The target was a bacterial variant SH3 domain protein: MKTWKAITSHTTAYKNPIQLSKGEIVKLGNLAPEENWKDWIWAENDNQLGGWVPVQIIENLEDGKQALILENYSAKELDITKDELVIKIKSLNGWSWVRKISNNDEGWLPDEVLEIDINI

The starting binder was a nanobody, numbered sequentially along its chain: QLQLVESGGGLVQAGGSMRLSCAASGSISGYLMGWHRQAPGKQRELVAAIYDDYTLYDDSVKGRFTISRDNTKNTVYLQMNSLKVEDTAVYYCARGFGPAFSFEYWGQGTQVTVSS

A model of the two together, with the target as the first chain:
């Protein structure tokens, strides 16, 4: 697996990110308004917790207001400081779900805060 | 480039009220907007966010602060009531999106100082 390095710090702004389970039904909000954000959609669970989800993990229901969640998902972002090392697990829509090498903590980071670590 | 300019900060007595404004140079309609604050020696923290009709508040400000927006003026507001000394910070307006309220555009900040 390739190792990636944080080139700047990232600190999560939100302490209670939405958590979704495969098979859950969620209420949809609007797509993100920018063209390059169209692949993120607002979703709310039954506990009135909202967050952005990638459109790849939902199946819209016939009413156009709800969706089926196709895989377990967390909107958790990862706290990271410059020069910390991570492994990318998956990438969607300009963001990557990563694991810190130092402590195995996981979460989303924007792709622009990472560069491939060329140290062998 | 989107520019965000905060105003309305200043000195206020504990228990008082203050209203912050954030003027955007472009559209805020349909975007996630938020207010963050940074106290001396602390990390920046989200205070409140608004997306469409959805609002979110840090527990430390629930019931005291209200975020709102006027899309026709491209302006976001933070009404702060029952202010406490621990609310003293630089307050930043931000616009963003992402899995957990990621913010890409930031204002320069406005100082709020709450005196006892």
């Amino acid at each position: 697996m390739k190792t990636w390095k944080a080139i700047t710090s990232h600190t999560t702004a939100y302490k209670n990110p939405i958590q979704l389970s495969k098979g859950e039904i969620v209420k949809l909000g609007n797509l993100a308004p920018e063209e390059n954000w169209k692949d993120w959609i607002w979703a709310e669970n039954d506990n009135q917790l909202g967050g952005w989800v990638p459109v790849q993990i939902i199946e819209n229901l016939e009413d156009g207001k709800q969706a089926l969640i196709l895989e377990n998902y967390s909107a958790k972002e990862l706290d990271i400081t410059k020069d910390e090392l991570v492994i990318k697990i998956k990438s969607l829509n300009g963001w990557s779900w990563v694991r810190k090498i130092s402590n195995n903590d996981e979460g989303w980071l924007p792709d622009e805060v990472l560069e491939i670590d060329i140290n062998i | 480039q989107l520019q965000l300019v905060e105003s309305g900060g200043g000195l206020v007595q504990a228990g008082g009220s203050m209203r912050l404004s954030c003027a955007a140079s472009g559209s805020i309609s349909g975007y996630l907007m938020g207010w963050h604050r940074q106290a001396p020696g602390k990390q920046r923290e989200l205070v409140a966010a608004i997306y469409d009709d959805y609002t979110l508040y840090d527990d430390s400000v629930k019931g005291r602060f209200t975020i709102s927006r006027d899309n026709t003026k491209n302006t976001v507001y933070l009404q702060m009531n029952s202010l406490k000394v621990e609310d003293t910070a630089v307050y930043y307006c931000a616009r963003g999106f992402g899995p957990a309220f990621s913010f890409e555009y930031w204002g320069q900040g406005t100082q709020v100082t709450v005196s006892s």

All structures and effects on binding were computed with a model rather than measured.

The first mutant combined Gly30 to Asp in the binder's CDR1 with Pro99 to Trp in CDR3, and its predicted binding was weaker than that of the starting design, which served as the reference. Gly30 had only grazed target Pro33, whereas Pro99 had rested against target Trp40 and Trp95. The mutant could not be placed reliably, so its contacts were unknown. A bulky indole may have fitted poorly where the compact proline sat, but the new aspartate could also have contributed.

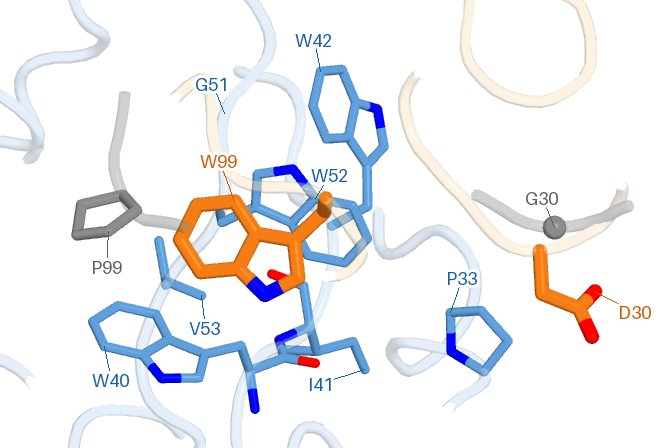
Pro99 to Trp and Gly30 to Asp, overlaid on the reference pose, with old side chains gray, new ones orange and target residues, including Pro33, Trp40 and Trp52, blue. Each close-up shows one of several predicted models, with close polar atoms joined by dashes; the text goes by what most predictions agree on, which may be fewer bonds.

Pro99 to Ser, made alone, also underperformed in silico. No dependable pose emerged, but this time the loss belonged to one position. A proline ring stacks well on aromatic faces such as those of target Trp40 and Trp95, and it restrains its own loop. Small, polar serine plausibly gave up both advantages.

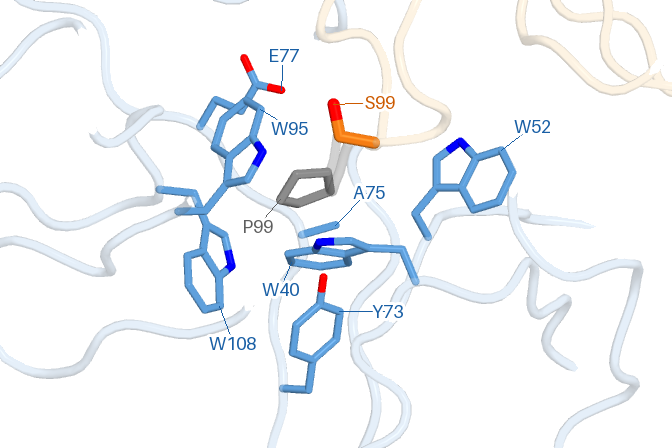
Pro99 to Ser, overlaid on the reference pose near target Trp40, Trp95 and Trp108.

In CDR2, Asp52 to Tyr together with Tyr54 to Val lowered predicted affinity. Binder Asp52 had made only glancing contact with target Asn30, while Tyr54 had lain against target Trp42, Glu44 and Gly50 and hydrogen-bonded to the Gly50 backbone. Valine has neither the reach nor the hydroxyl to do the same, which offered a likely explanation, although the mutant's pose was uncertain and the two effects could not be separated.

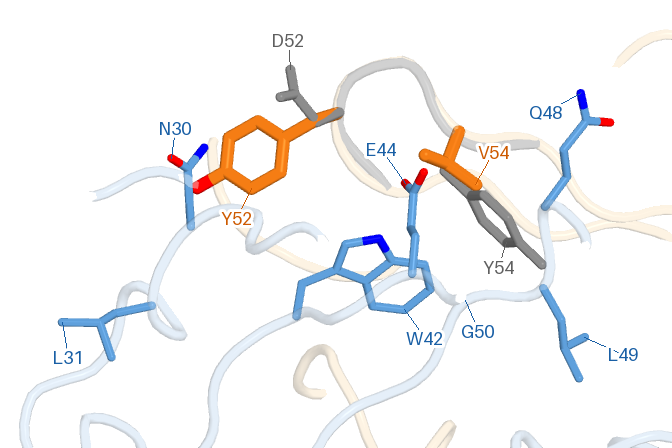
Tyr54 to Val and Asp52 to Tyr, superimposed on the reference pose beside target Asn30, Trp42, Glu44 and Gly50.

Pairing Tyr31 to Val with Tyr54 to Leu produced a poorer predicted binder. In the reference, CDR1 residue Tyr31 had covered target Pro33 and Glu34 and formed a hydrogen bond with the glutamate. Each substitution thus traded a hydrogen-bonding aromatic ring for an aliphatic group. The model settled on no clear arrangement, but the result suggested that hydrophobicity alone was insufficient at one or both positions.

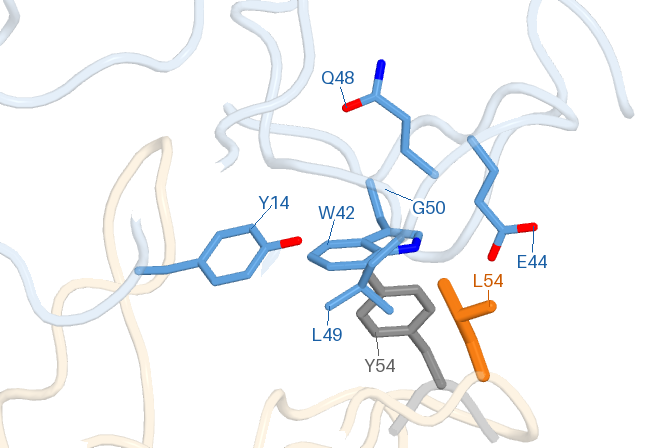
Tyr54 to Leu, shown with target Trp42, Glu44, Leu49 and Gly50.

Arg95 to Lys with Pro99 to Asp, both in CDR3, was expected to reduce affinity. Binder Arg95 had just brushed target Glu34, and lysine preserved its positive charge. Aspartate was the harsher change, since a carboxylate is costly to strip of water beside target Trp40 and Trp95. Without a trustworthy pose or separate mutants, that reading remained an inference.

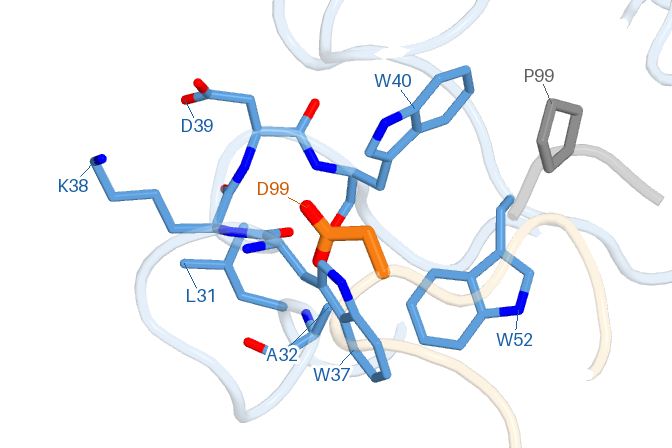
Pro99 to Asp, laid onto the reference pose with target Trp37, Asp39, Trp40 and Trp52.

With Pro99 to Phe alone, predicted binding was again weaker, and the binder's position was unresolved. An aromatic ring might seem a natural partner for the target's tryptophans, yet mutants bearing aromatic, polar and charged replacements had now all fallen short. Proline's compact shape or its backbone constraint probably mattered more than simple hydrophobicity.

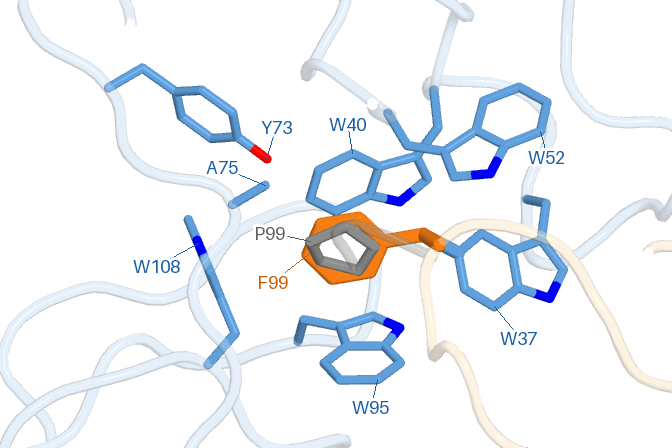
Pro99 to Phe among target Trp37, Trp40, Trp95 and Trp108.

Further along CDR3, Phe103 to Tyr outperformed the reference in silico. Phe103 had touched target Ala13, whereas the tyrosine had no consistent partner, so its own contacts did not explain the gain. Elsewhere, binder Leu32 came to rest on target Trp42, and binder Ala100 exchanged its packing against target Ala75 for a hydrogen bond between their backbones. The added hydroxyl may have favored a slightly different seating of the loops. This mutant became the reference.

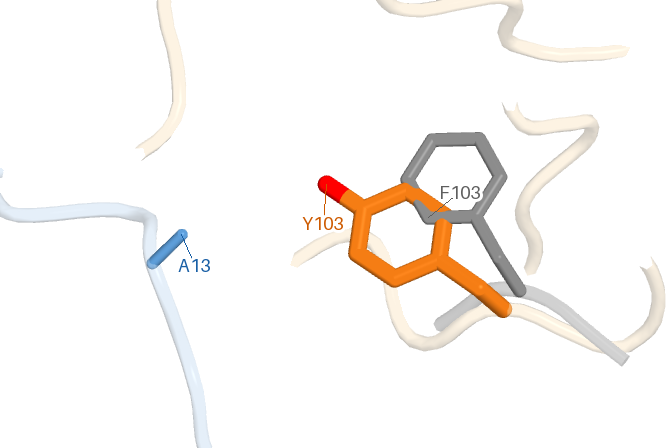
Phe103 to Tyr next to target Ala13.

Predicted affinity was lower for Leu56 to Asn in CDR2. The leucine had leaned on target Tyr14, a typical pairing of an aliphatic side chain with an aromatic ring. A polar amide may have offered less to that ring in this version of the binder, though no reliable structure was available to show it. The reference kept its leucine.

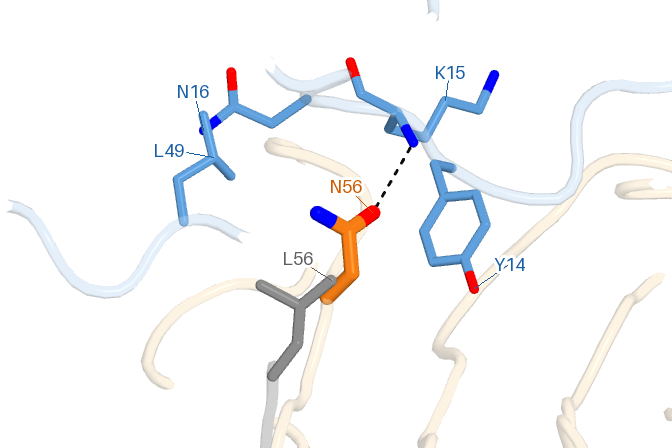
Leu56 to Asn near target Tyr14, Lys15, Asn16 and Leu49.

Tyr54 to Trp combined with Ala100 to Ser gave a better predicted binder. Trp54 kept the tyrosine's contacts with target Trp42, Glu44, Leu49 and Gly50, while its hydrogen bond moved from the backbone of target Gly50 to that of Gln48. In CDR3, Ser100 still hydrogen-bonded to target Ala75 and Glu77, and its packing extended beyond Glu77 to Pro17 and Ala75. Both new residues offered a little more surface along with a hydrogen-bond donor, so either could have helped. Both were carried forward.

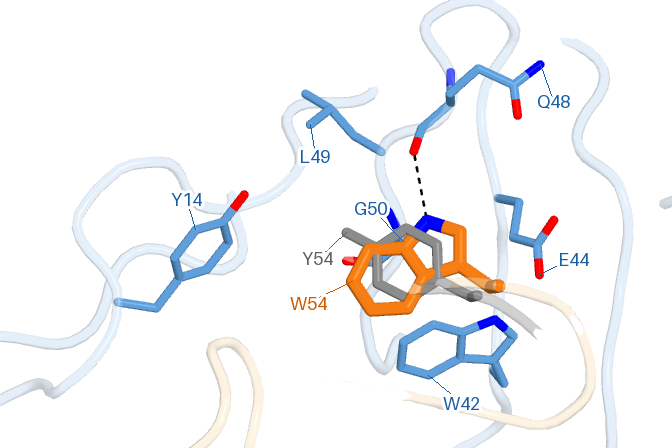
Tyr54 to Trp with target Trp42, Glu44, Gln48, Leu49 and Gly50.

The reversion Trp54 to Tyr, accompanied by Phe97 to Trp in CDR3, made predicted binding much weaker. Binder Trp54 had been bonded to the backbone of target Gln48, and Phe97 had sat against target Trp37; the mutant's contacts could not be established. Undoing a possible gain at position 54 and crowding position 97 with a larger ring were both plausible causes.

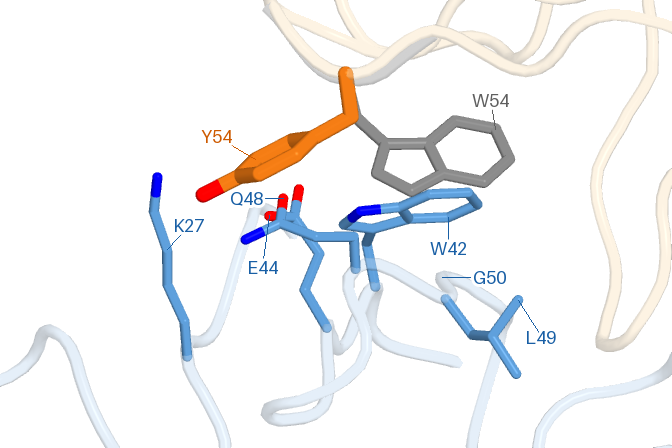
Trp54 to Tyr, superimposed on the reference pose by target Trp42, Glu44, Gln48 and Gly50.

A mutant carrying Trp54 to Gln and Gly96 to Val underperformed by a wide margin in silico and yielded no convincing pose. Glutamine can donate a hydrogen bond, but it lacks the broad ring that had spread over target Trp42, Glu44, Leu49 and Gly50. Binder Gly96 had no regular contact to lose, although a valine, branched close to the backbone, might have strained CDR3. The reference was unchanged.

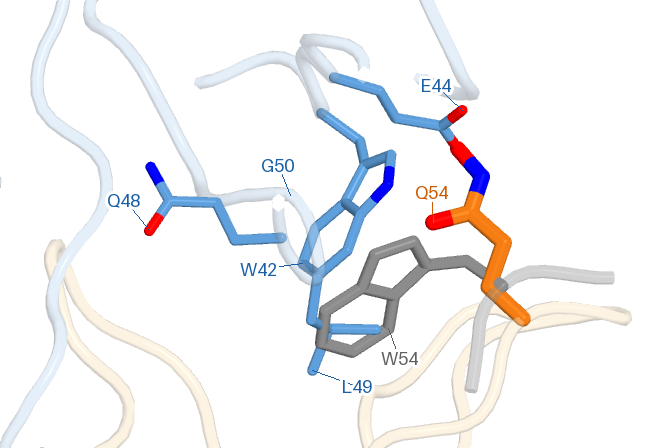
Trp54 to Gln beside target Trp42, Glu44, Gln48 and Leu49.

Phe97 to Val left predicted affinity about the same. Valine still reached target Trp37, suggesting that a smaller hydrophobic group sufficed in this setting. Nearby, binder Ser100 lost its hydrogen bond to the backbone of target Ala75, and binder Phe101 parted from target Trp42, with no evident net cost. The reference retained Phe97.

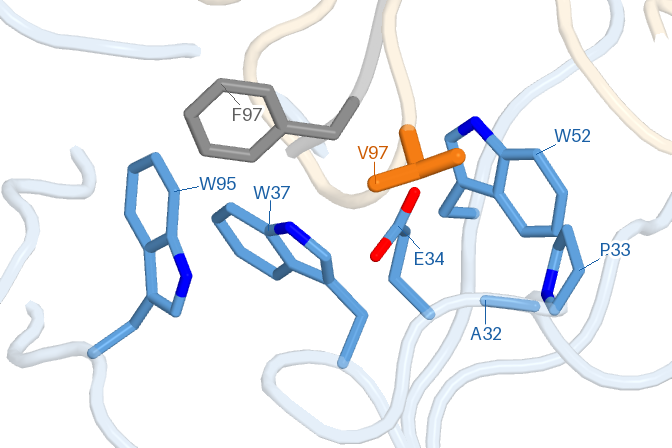
Phe97 to Val with target Pro33, Glu34, Trp37 and Trp52.

Leu56 to Asn together with Gly96 to Leu was expected to enhance affinity greatly. Asn56 lay against target Tyr14 as the leucine had, while Leu96 formed a hydrogen bond through its backbone to target Trp52. Binder Leu32 also reached Trp52, and the binder's framework residue Arg44 gained hydrogen bonds to the side chain and backbone of target Thr11. In exchange, binder Tyr51 left target Trp52 and binder Ser100 left target Pro17.

Because Asn56 alone had been unfavorable in an earlier reference, Leu96 seemed the likelier source of the gain, perhaps by steadying CDR3 where a flexible glycine had been. It was not introduced alone, however, and the two may have cooperated. Both entered the reference.

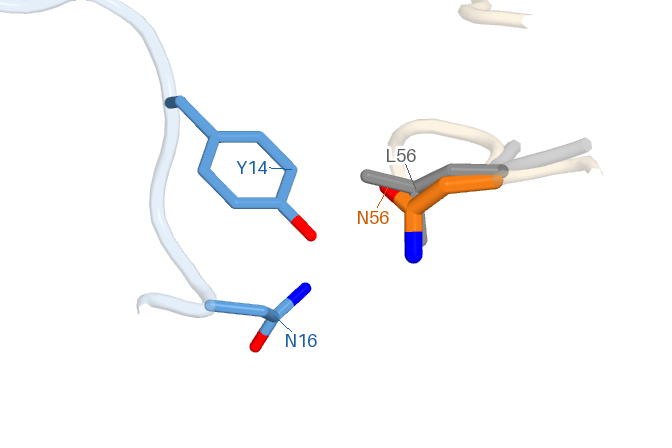
Leu56 to Asn alongside target Tyr14 and Asn16.

Tyr51 to Asn in CDR2, with Tyr105 to Phe in CDR3, gave a far poorer predicted binder. Tyr51 had packed against target Gly29 and Trp42 and hydrogen-bonded to the backbone of target Asn30. Asn51 still touched Trp42 and bonded to Asn30, as the backbone of binder Gly30 now did, but it missed Gly29. Position 105 lost only a faint contact with target Trp37. The links from binder Leu32 to target Trp52 and from binder Arg44 to target Thr11 also disappeared, suggesting a wider shift that the new polar contacts could not offset.

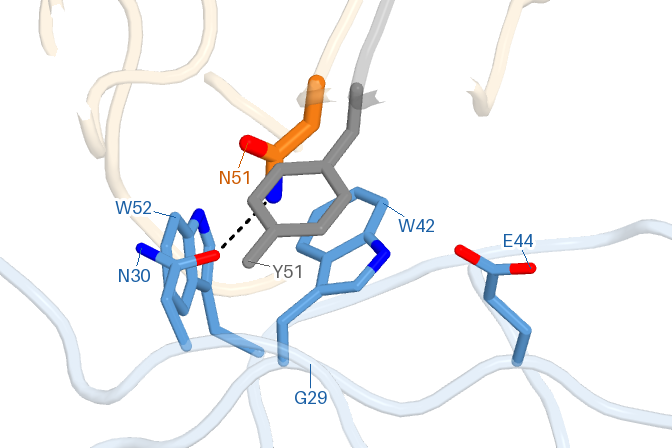
Tyr51 to Asn near target Gly29, Asn30 and Trp42.

At the same positions, Tyr51 to Val and Tyr105 to Arg sharply lowered predicted affinity. Val51 held on to target Trp42 alone, and Arg105 found no lasting partner. Binder Leu32 lost target Trp42 and Trp52, and binder Arg44 lost its bond to the target Thr11 backbone, although binder Pro99 gained target Trp37. Removing the well-connected Tyr51 was the likelier problem in both mutants, but Tyr105 had changed each time too. Both tyrosines stayed.

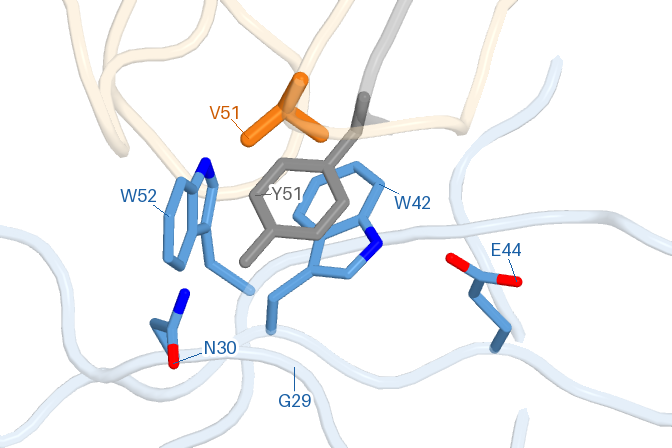
Tyr51 to Val with target Gly29, Asn30, Trp42 and Trp52.

Predicted binding was much weaker after the single substitution Leu96 to Val. The backbone hydrogen bond to target Trp52 gave way to a marginal contact, binder Tyr31 no longer packed against target Glu34, and binder Arg44 released target Thr11. Since both side chains are hydrophobic, shape was the probable cause: valine branches nearer the main chain and may have disfavored the loop conformation that leucine allowed. Leu96 was kept.

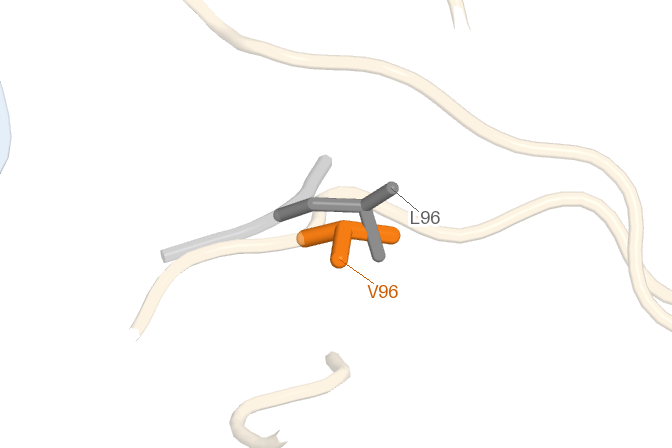
Leu96 to Val, with no target residue near enough to be drawn.

Ser100 to Ala with Tyr103 to Phe, restoring two starting residues, underperformed in silico. In the current reference, Tyr103 lay against target Trp37, Trp95, Pro110 and Glu112 and hydrogen-bonded to that glutamate; Phe103 kept only Trp95 and Pro110. Ala100 preserved the bonds from its own backbone to target Thr12 and Glu77, but lost serine's bonds to the target backbone at Ala75 and Glu77, along with its packing on Thr12. The hydrogen bonds made by binder Arg44 and Leu96 vanished as well. One or both hydroxyls therefore appeared useful, and the reference stood.

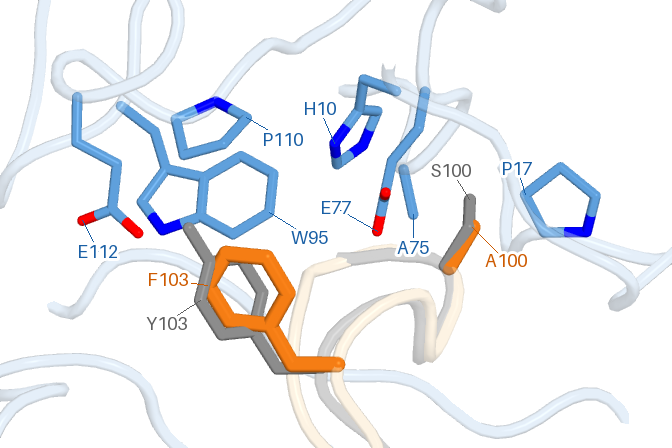
Ser100 to Ala and Tyr103 to Phe with target Ala75, Glu77, Trp95, Pro110 and Glu112.

The best design overall carried Tyr54 to Trp, Leu56 to Asn, Gly96 to Leu, Ala100 to Ser and Phe103 to Tyr. Its predicted binding was much stronger than that of the starting nanobody, and its interface was modelled with confidence.

Its sequence was: QLQLVESGGGLVQAGGSMRLSCAASGSISGYLMGWHRQAPGKQRELVAAIYDDWTNYDDSVKGRFTISRDNTKNTVYLQMNSLKVEDTAVYYCARLFGPSFSYEYWGQGTQVTVSS

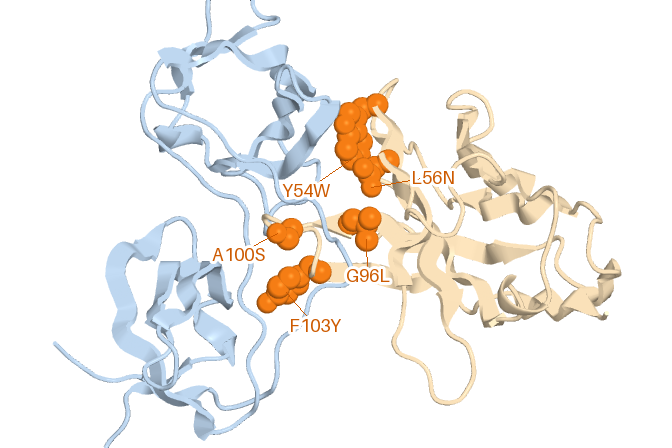
The whole final complex, with the target pale blue, the binder pale orange and side chains that differ from the start as orange spheres.

Taken together, the predictions favored a binder that covered this target's tryptophan-rich surface with rings and hydrogen-bonded to the neighboring backbone and glutamates. In the binder's CDR3, that meant proline at 99 against target Trp40 and Trp95, leucine at 96 with its backbone bonded to target Trp52, and tyrosine at 103 reaching target Glu112. Serine suited position 100 beside target Ala75 and Glu77, though it was never tested alone. In CDR2, the favored designs had large aromatics able to donate a hydrogen bond, Tyr51 and Trp54, both against target Trp42, again on evidence from paired substitutions.

Binder Tyr31 and Arg95 at target Glu34, Leu32 and Phe101 at target Trp42 and Trp52, Arg44 at target Thr11, and a salt bridge from Asp58 to target Lys15 supported the modelled interface. Binder position 97 tolerated valine when tested, while asparagine at 56 was favored only alongside Leu96. The predictions argued against replacing Pro99, placing valine at 96, or putting smaller, nonaromatic side chains at 51 and 54.